# Designing a minibinder against copper resistance protein B

A β-strand edge offers a row of backbone groups in need of hydrogen-bond partners, flanked by side chains that may be oily or charged. The site on copper resistance protein B, from Pseudomonadota, presented two such edges, one near each end of the sequence, to a 74-residue binder. All structures and binding effects described here were predicted, not measured, and may be mistaken.

Target sequence: MKLVWRSEGERVQGAEGFEALENQLRLQFPVSTFFDAVVGIQASTPDGMPDRYNAVLGLKGLAPQWFEIDADLYLSDHSFFRFEGEYEAMLTNRLILTPNLELTVPLQDDLAYDQAAGGATIEAGLRLSYDLIDRAVSPYIGVNYERSYGGTADLIRAAGDKNGMLSVVFGTRLMF

Starting binder: SEEAIEAGIEAARRFYEFVERLAALGPDGLEYSITAEIDEEDGEVDVAVTLELRMSPEVLEELIRRIAEAAANN

Predicted structure:
Amino acid sequence: MKLVWRSEGERVQGAEGFEALENQLRLQFPVSTFFDAVVGIQASTPDGMPDRYNAVLGLKGLAPQWFEIDADLYLSDHSFFRFEGEYEAMLTNRLILTPNLELTVPLQDDLAYDQAAGGATIEAGLRLSYDLIDRAVSPYIGVNYERSYGGTADLIRAAGDKNGMLSVVFGTRLMF
Amino acid sequence: SEEAIEAGIEAARRFYEFVERLAALGPDGLEYSITAEIDEEDGEVDVAVTLELRMSPEVLEELIRRIAEAAANN
Repeated sequence: MKLVWRSEGERVQGAEGFEALENQLRLQFPVSTFFDAVVGIQASTPDGMPDRYNAVLGLKGLAPQWFEIDADLYLSDHSFFRFEGEYEAMLTNRLILTPNLELTVPLQDDLAYDQAAGGATIEAGLRLSYDLIDRAVSPYIGVNYERSYGGTADLIRAAGDKNGMLSVVFGTRLMF
Repeated sequence: SEEAIEAGIEAARRFYEFVERLAALGPDGLEYSITAEIDEEDGEVDVAVTLELRMSPEVLEELIRRIAEAAANN
């Protein structure tokens, strides 16, 4: 059994804080050779939007060294489903190409978060990293595409934003 | 241990301060992620941190132009 803390945050230039900020505490239990069951709690506390709190029920797929899958249900007044998939293609012993996919589907409307029930958001990325110091430091470059659909896309466009965005990304992963 | 917890809190504070300073330098977007895992069977702790700058192709082109201009002036 593992106790897991996940934290994610996003800031944009000129913003008054985090546009997205999420924290989870998860318990992961092996239930088969390839899957862990997940139970947990999640908090979304961005600046400028109401806080949201969810119970988490999920499955984590664990394949040795090649890909990772998370399928999680977030339960509250504004429930949503999230799927995350990632694959590490080792081009050499140091150069790694990592495609990833994230799917978020609101199960209920959350207008404060520009989310409409059934209106999915998909994020797909491709990142090329180089392992330094036995993978302790792995700088990378990549591209990322995010797009919303259905009522979520309608809400985003009504707010004056695009429902699709292509980005070039630069970053690093640190392992401890 | 209490030393490990205190070190983790200080590391988190330093990380948020760094994120704030980096966001002030002008990328379109800055994203971080942290995953910390404790294996209950052996007490092993693994931490992964990702820091990512995101920019549109248009912003990237402008950044490259500015860098090229700075290099040409030196």

The binder's first strand paired with the target from Met1 to Gln13, and its second from Val168 to Phe176, with a helix alongside each. Each mutant was built on the best design so far, and its changes were kept only if predicted binding improved.

## 1. I38W and R54H

The binder's Ile38 rested on the target's Leu3, while Arg54 formed a salt bridge with the target's Glu123, near Arg127. Once both changes were introduced, the predicted binding was neither tighter nor weaker. Tryptophan still reached Leu3. Histidine gave up the salt bridge but also escaped the like charge of Arg127, effects that may have cancelled.

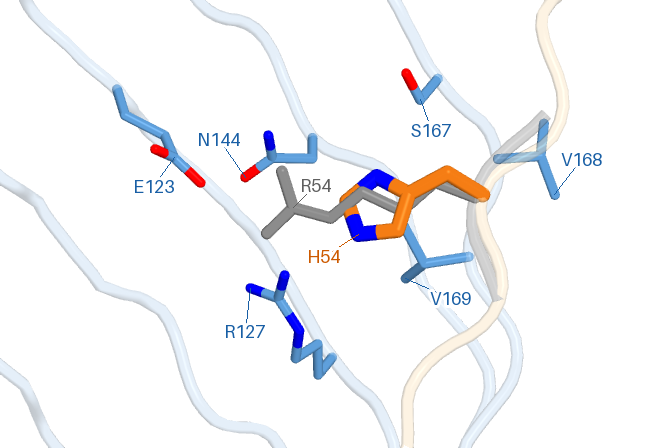
R54H beside the target's Glu123, Arg127 and Val169, with the old side chain gray, the new one orange and target residues blue. These views use one predicted model apiece and draw its polar contacts as dashes; the text goes by what most predictions agree on, which may be fewer bonds.

## 2. V19E and D28T

The binder's Val19 touched the target's Phe18, and Asp28 made a backbone hydrogen bond with the target's Gln13. With both changes in place, computed binding stayed about level. Glutamate traded the hydrophobic contact for a salt bridge with the target's Arg11, apparently an even exchange, and threonine preserved the backbone bond.

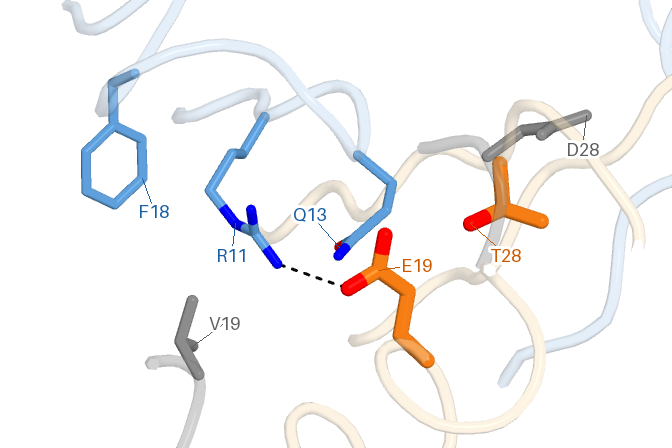
V19E and D28T near the target's Arg11, Gln13 and Phe18.

## 3. E37W and E52L

Both binder glutamates formed salt bridges, Glu37 with the target's Lys2 and Glu52 with its Arg127. Glu52 also hydrogen-bonded to the target's Tyr140. This mutant was predicted to underperform the best design so far by a wide margin. No reliable bound arrangement emerged. Hydrophobic side chains cannot supply these polar interactions, although either change could have been responsible.

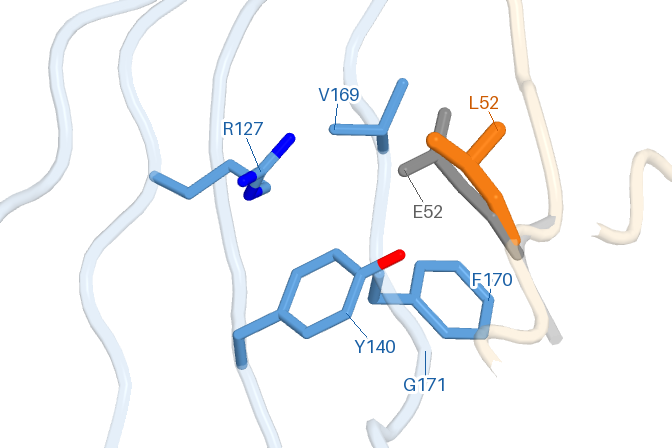
E52L with the target's Arg127, Tyr140 and Val169.

## 4. A36P and L60T

The binder's Ala36 paired with the target's Trp5, and Leu60 lay against the target's Val168 and Phe170. If tested, this mutant was expected to come out roughly level with the best design so far. Proline lacks an amide hydrogen, yet a backbone bond to Trp5 survived. Threonine left Phe170 but hydrogen-bonded to the Val168 backbone, perhaps in compensation.

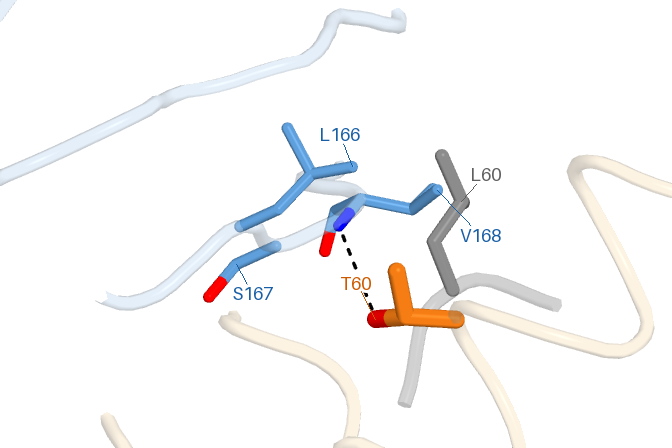
L60T near the target's Ser167 and Val168, with the old binder overlaid on the new pose.

## 5. I38F and V47L

The binder's Ile38 and Val47 leaned on the target's Leu3 and Phe176, respectively. Once both were enlarged, the modelled affinity hardly moved. The new residues kept the same partners and backbone bonds, suggesting that extra hydrophobic bulk was tolerated here but added little.

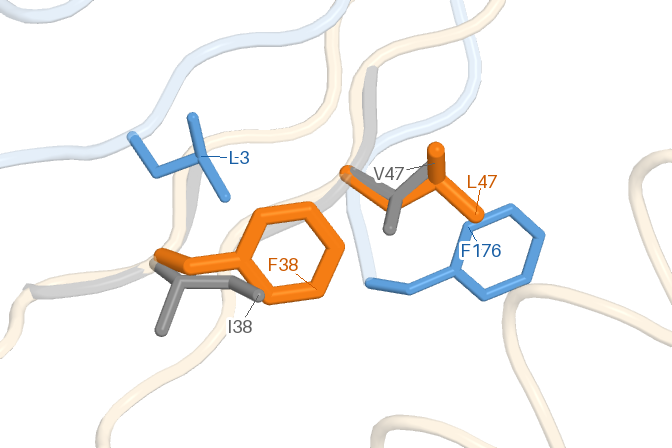
I38F and V47L beside the target's Leu3 and Phe176.

## 6. A36L and D46P

The binder's Ala36 sat against the target's Trp5, while the loop residue Asp46 only grazed the target's Phe176. With these changes in place, predicted binding rose, and the mutant became the best design so far.

The first strand slid by two residues, so that Leu36 paired with the target's Ser7. In the binder's first helix, Ala4 and Ala7 gained contact with Phe176, and Tyr16 with the target's Arg11. These helix contacts may have helped, and proline may have stiffened the loop, but neither change was tried alone.

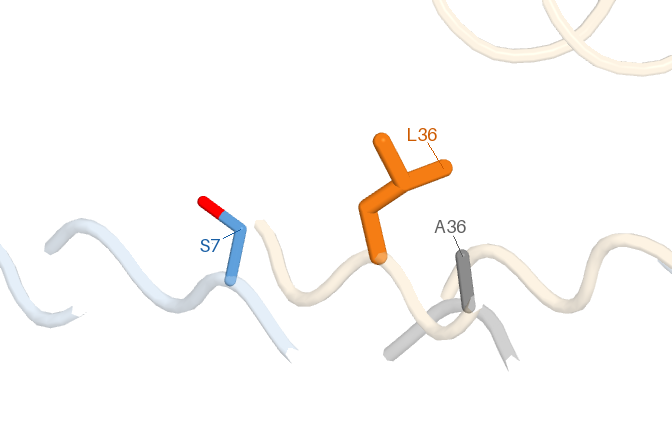
A36L by the target's Ser7, with the old binder overlaid on the new pose.

## 7. I34K and E52G

The binder's Ile34 now paired with the target's Gly9, while Glu52 still engaged the target's Arg127 and Tyr140. The mutant was predicted to underperform the best design so far. Lysine kept the backbone bond, but glycine lost both polar interactions and the helix left Phe176. Glycine's poor fit to β-strands may have added to the cost.

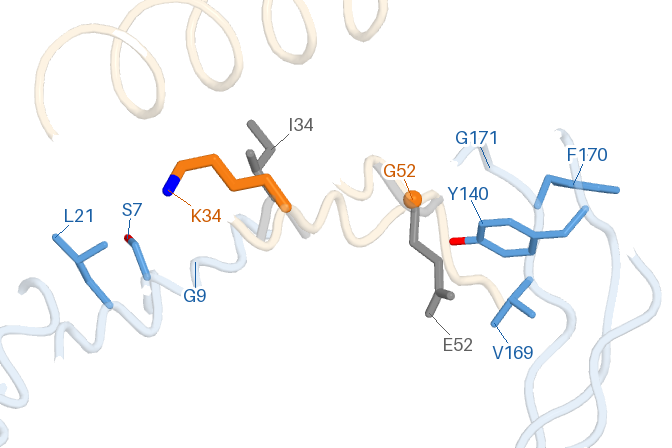
I34K and E52G with the target's Gly9, Tyr140 and Val169.

## 8. L30F and T35D

The binder's Leu30 paired with the target's Gln13, and Thr35 brushed the target's Ser7 and Glu8. If tested, this mutant was expected to finish far behind the best design so far. Aspartate gained a salt bridge with the target's Arg6, but the binder shifted, pairing Phe30 with Arg11 and losing the helix contacts at Phe176. Replacing strand-favoring threonine with aspartate may have unsettled the strand.

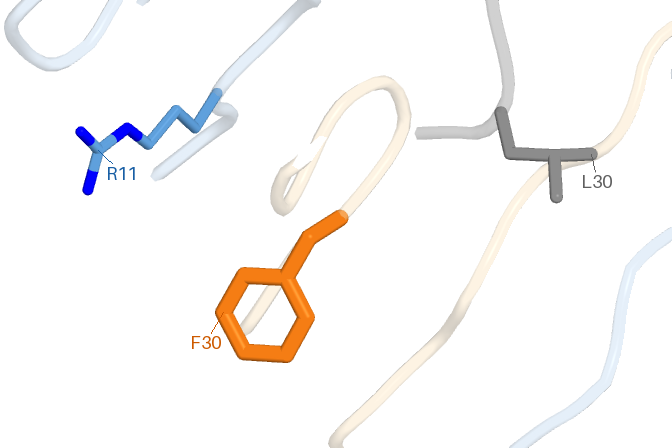
L30F by the target's Arg11, with the old binder overlaid on the new pose.

## 9. A4F and D39M

The binder's Ala4 touched the target's Phe176, and Asp39 formed a salt bridge with the target's Lys2. Once both changes were introduced, the design became a weaker binder in the prediction. Phenylalanine met the target's Leu3 instead, and methionine its Val4. These contacts apparently did not repay the loss of the salt bridge and the helix's hold on Phe176.

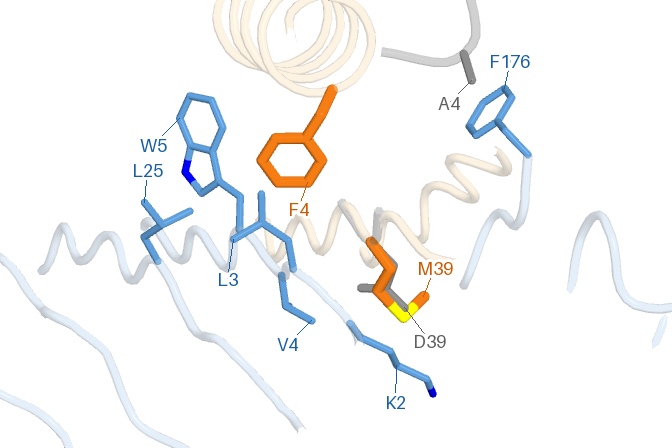
A4F and D39M among the target's Lys2, Leu3, Val4 and Phe176.

## 10. S33G and I38T

The binder's Ser33 contacted the target's Glu10, and Ile38, following the strand's slide, lay on the target's Trp5. With both changes in place, computed binding fell. Glycine scarcely reached Glu10, and threonine kept the backbone bond to Trp5 without packing against it. Reduced side-chain contact and a more flexible strand were both plausible causes.

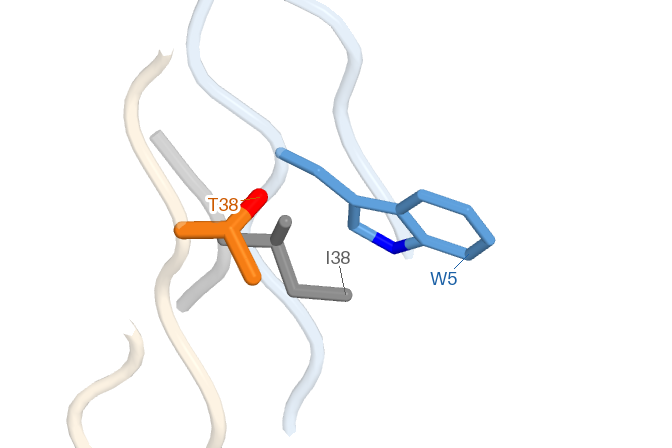
I38T beside the target's Trp5.

## 11. Y32F and R54V

The binder's Tyr32 paired with and rested on the target's Arg11, while Arg54 bridged to the target's Glu123. This mutant was predicted to fall far short of the best design so far. The strand slid back, placing Phe32 at the target's Gly9, and the helix left Phe176. Valine lost the salt bridge, but histidine had done so without evident cost, so that loss was probably not the whole explanation.

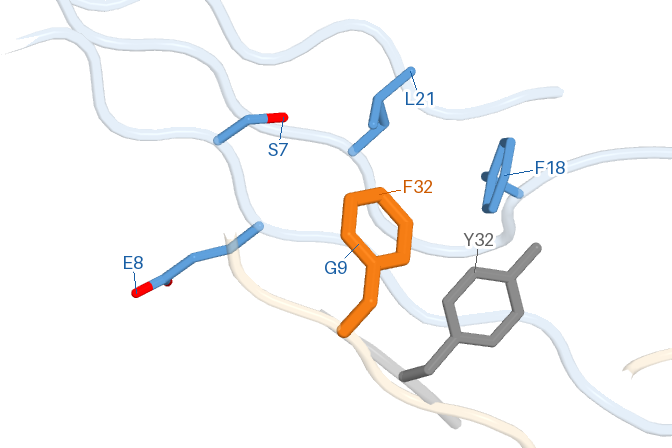
Y32F near the target's Glu8, Gly9 and Phe18, with the old binder overlaid on the new pose.

## 12. E40W and E52W

The binder's Glu40 made a backbone bond with the target's Leu3, and Glu52 held the target's Arg127 and Tyr140. If tested, this mutant was expected to trail the best design so far. Trp40 added packing against Leu3 and Trp5, but Trp52 abandoned its position's usual partners for the target's Glu10. Small, aliphatic and aromatic replacements had now all accompanied predicted losses, pointing to a need for the carboxylate at position 52.

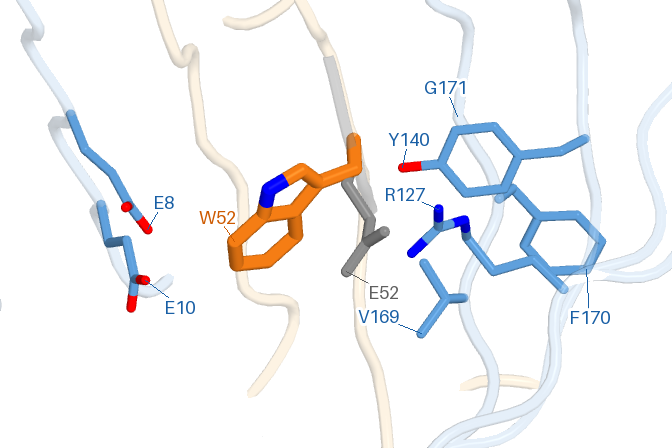
E52W with the target's Glu10, Arg127 and Tyr140.

## 13. D39A and L51S

The binder's Asp39 bridged to the target's Lys2, and Leu51 packed against the target's Thr172. Once both were shortened, the model indicated a weaker binder. Alanine touched Lys2 without complementing its charge, and serine retained only the backbone bond to Thr172. Either loss could have mattered.

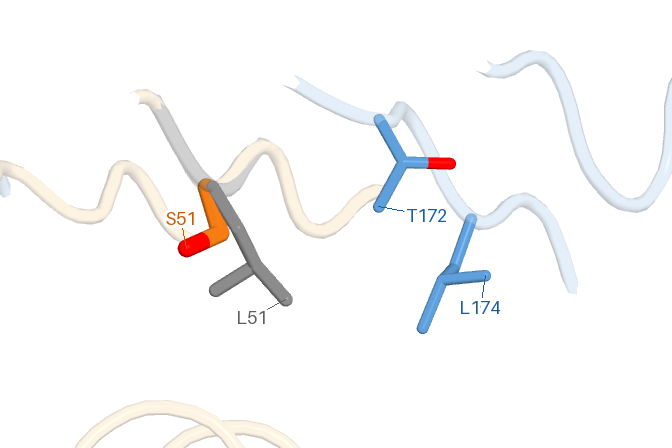
L51S near the target's Thr172 and Leu174.

## 14. L36Y and E40D

The binder's Leu36 and Glu40 made backbone bonds with the target's Ser7 and Leu3, respectively. With both changes in place, predicted binding fell. The bonds persisted, and tyrosine added contact with Ser7. Some packing against the target's Arg11, Gln13 and Phe176 disappeared elsewhere, but the local contacts offered no clear explanation.

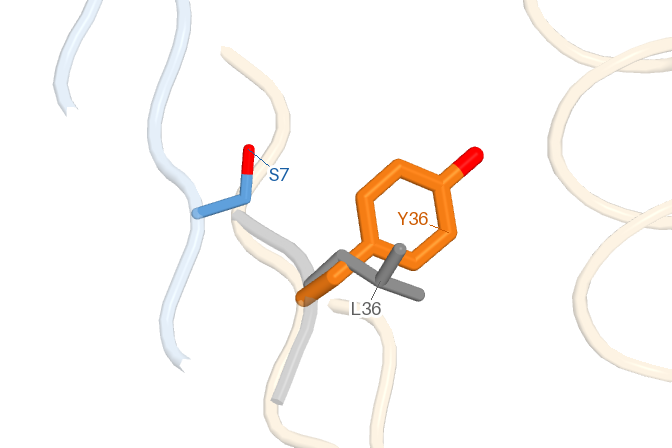
L36Y beside the target's Ser7.

## 15. R54K and V59T

The binder's Arg54 lay between an attractive charge, the target's Glu123, and a repulsive one, its Arg127. Val59, in the second helix, had no lasting target contact. The mutant was predicted to outperform the best design so far by a large margin, and both changes were kept.

Lysine preserved the salt bridge, stood clear of Arg127 and packed against the target's Asn144, Ser167 and Val169. The first strand returned to its original pairing, while the helix kept its hold on Phe176. Attraction without repulsion was the likeliest benefit, although Thr59, still making no steady contact, could have acted indirectly.

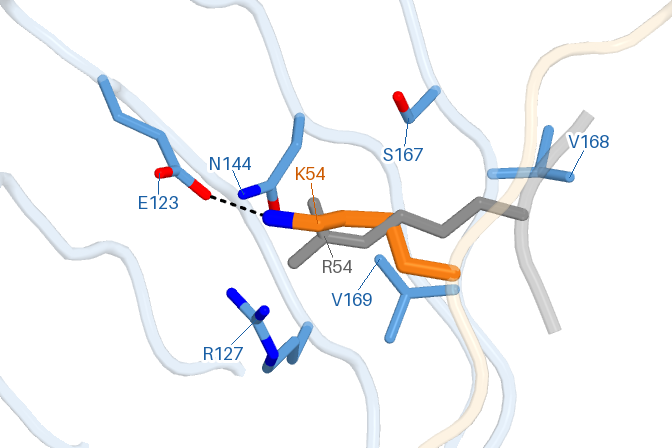
R54K among the target's Glu123, Arg127, Asn144, Ser167 and Val169.

## 16. L51S and L53F

The binder's Leu51 packed against the target's Thr172, and Leu53 paired with the target's Phe170. If tested, this mutant was expected to come out far behind the best design so far. Both backbone bonds survived, but serine again lost the Thr172 packing, and phenylalanine gained none. The recurrence implicated L51S, though it was never tried alone.

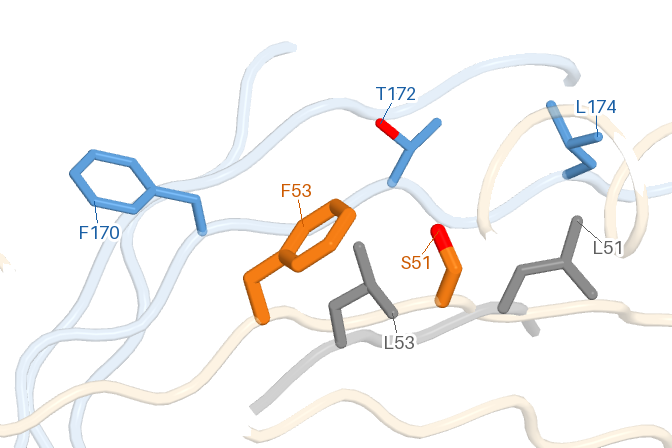
L51S and L53F with the target's Phe170, Thr172 and Leu174.

## 17. Y16R and A48V

The binder's Tyr16 no longer had a steady target partner, and Ala48 only skimmed the target's Leu174 and Met175. Once both changes were introduced, the predicted binding became weaker. Arginine found no partner, while valine packed against the target's Arg173 and Met175. The binder shifted, moving its first helix from Phe176 toward the target's Ile133 and Val137, perhaps a poorer resting place.

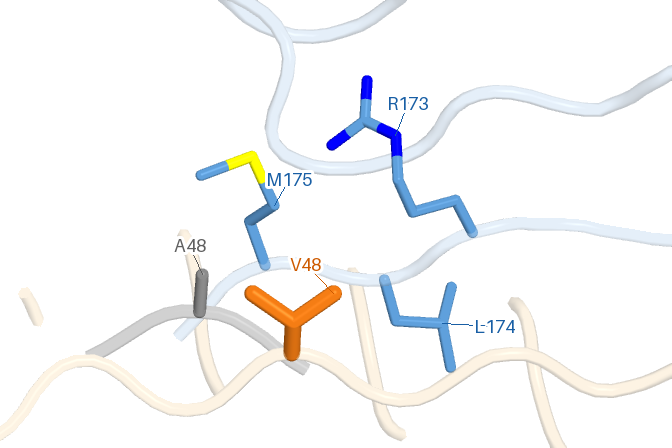
A48V beside the target's Arg173, Leu174 and Met175.

## 18. A12E and A23L

In the binder's first helix, Ala12 lightly touched the target's Trp5, while Ala23 contacted the target's Arg11 and Gly14. With both changes in place, computed binding fell sharply. Glutamate found no steady partner, leucine moved to the target's Gln13, the first strand slipped and the helix lost Phe176. Larger side chains may have prevented the helix from seating closely.

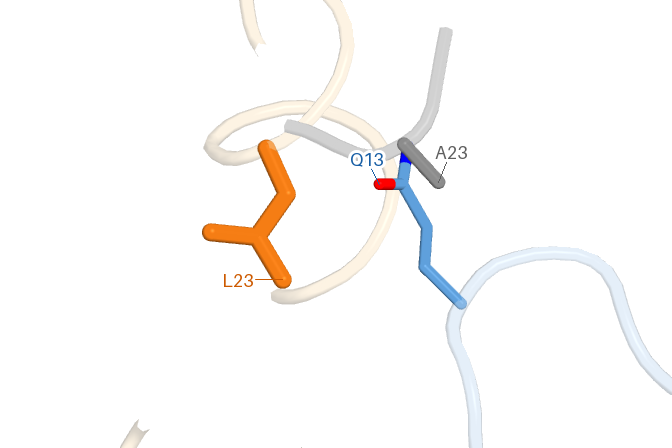
A23L by the target's Gln13, with the old binder overlaid on the new pose.

## The final design

Mutant 15 was the best overall. It carried A36L, D46P, R54K and V59T, had a confidently modelled interface, and was predicted to bind far better than the starting design.

Final binder: SEEAIEAGIEAARRFYEFVERLAALGPDGLEYSITLEIDEEDGEVPVAVTLELKMSPETLEELIRRIAEAAANN

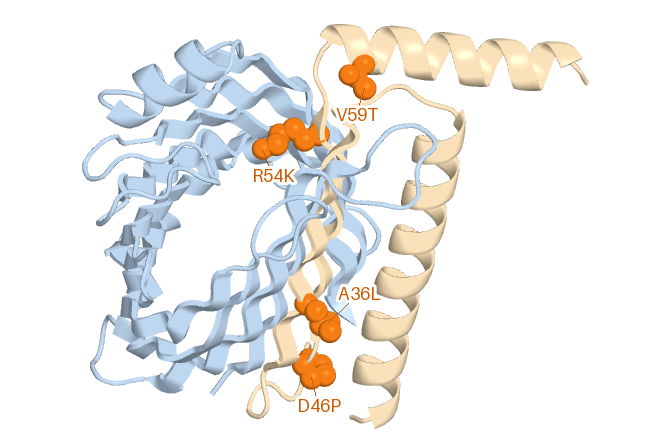
The final complex, with the target pale blue, the binder pale orange and the changed side chains as orange spheres.

## What the target asked of a binder

The predictions favored two strands paired with the target's edges, through binder residues 30 to 40 and 47 to 55. The best design placed Glu52 against the target's Arg127 and Tyr140, and Lys54 against its Glu123. Hydrophobic binder side chains covered the target elsewhere: Leu36 on Trp5, Ile38 on Leu3, Val47 on Phe176 and Leu51 on Thr172. Small residues at binder positions 4, 7 and 23 appeared to let the first helix sit close to the target's Phe176 and Arg11.

The predictions argued against removing the binder's acidic groups at 37, 39 and especially 52, putting glycine in its strands or serine at 51, and crowding its helix alanines. Because changes always came in pairs, these preferences remained inferences about the individual positions.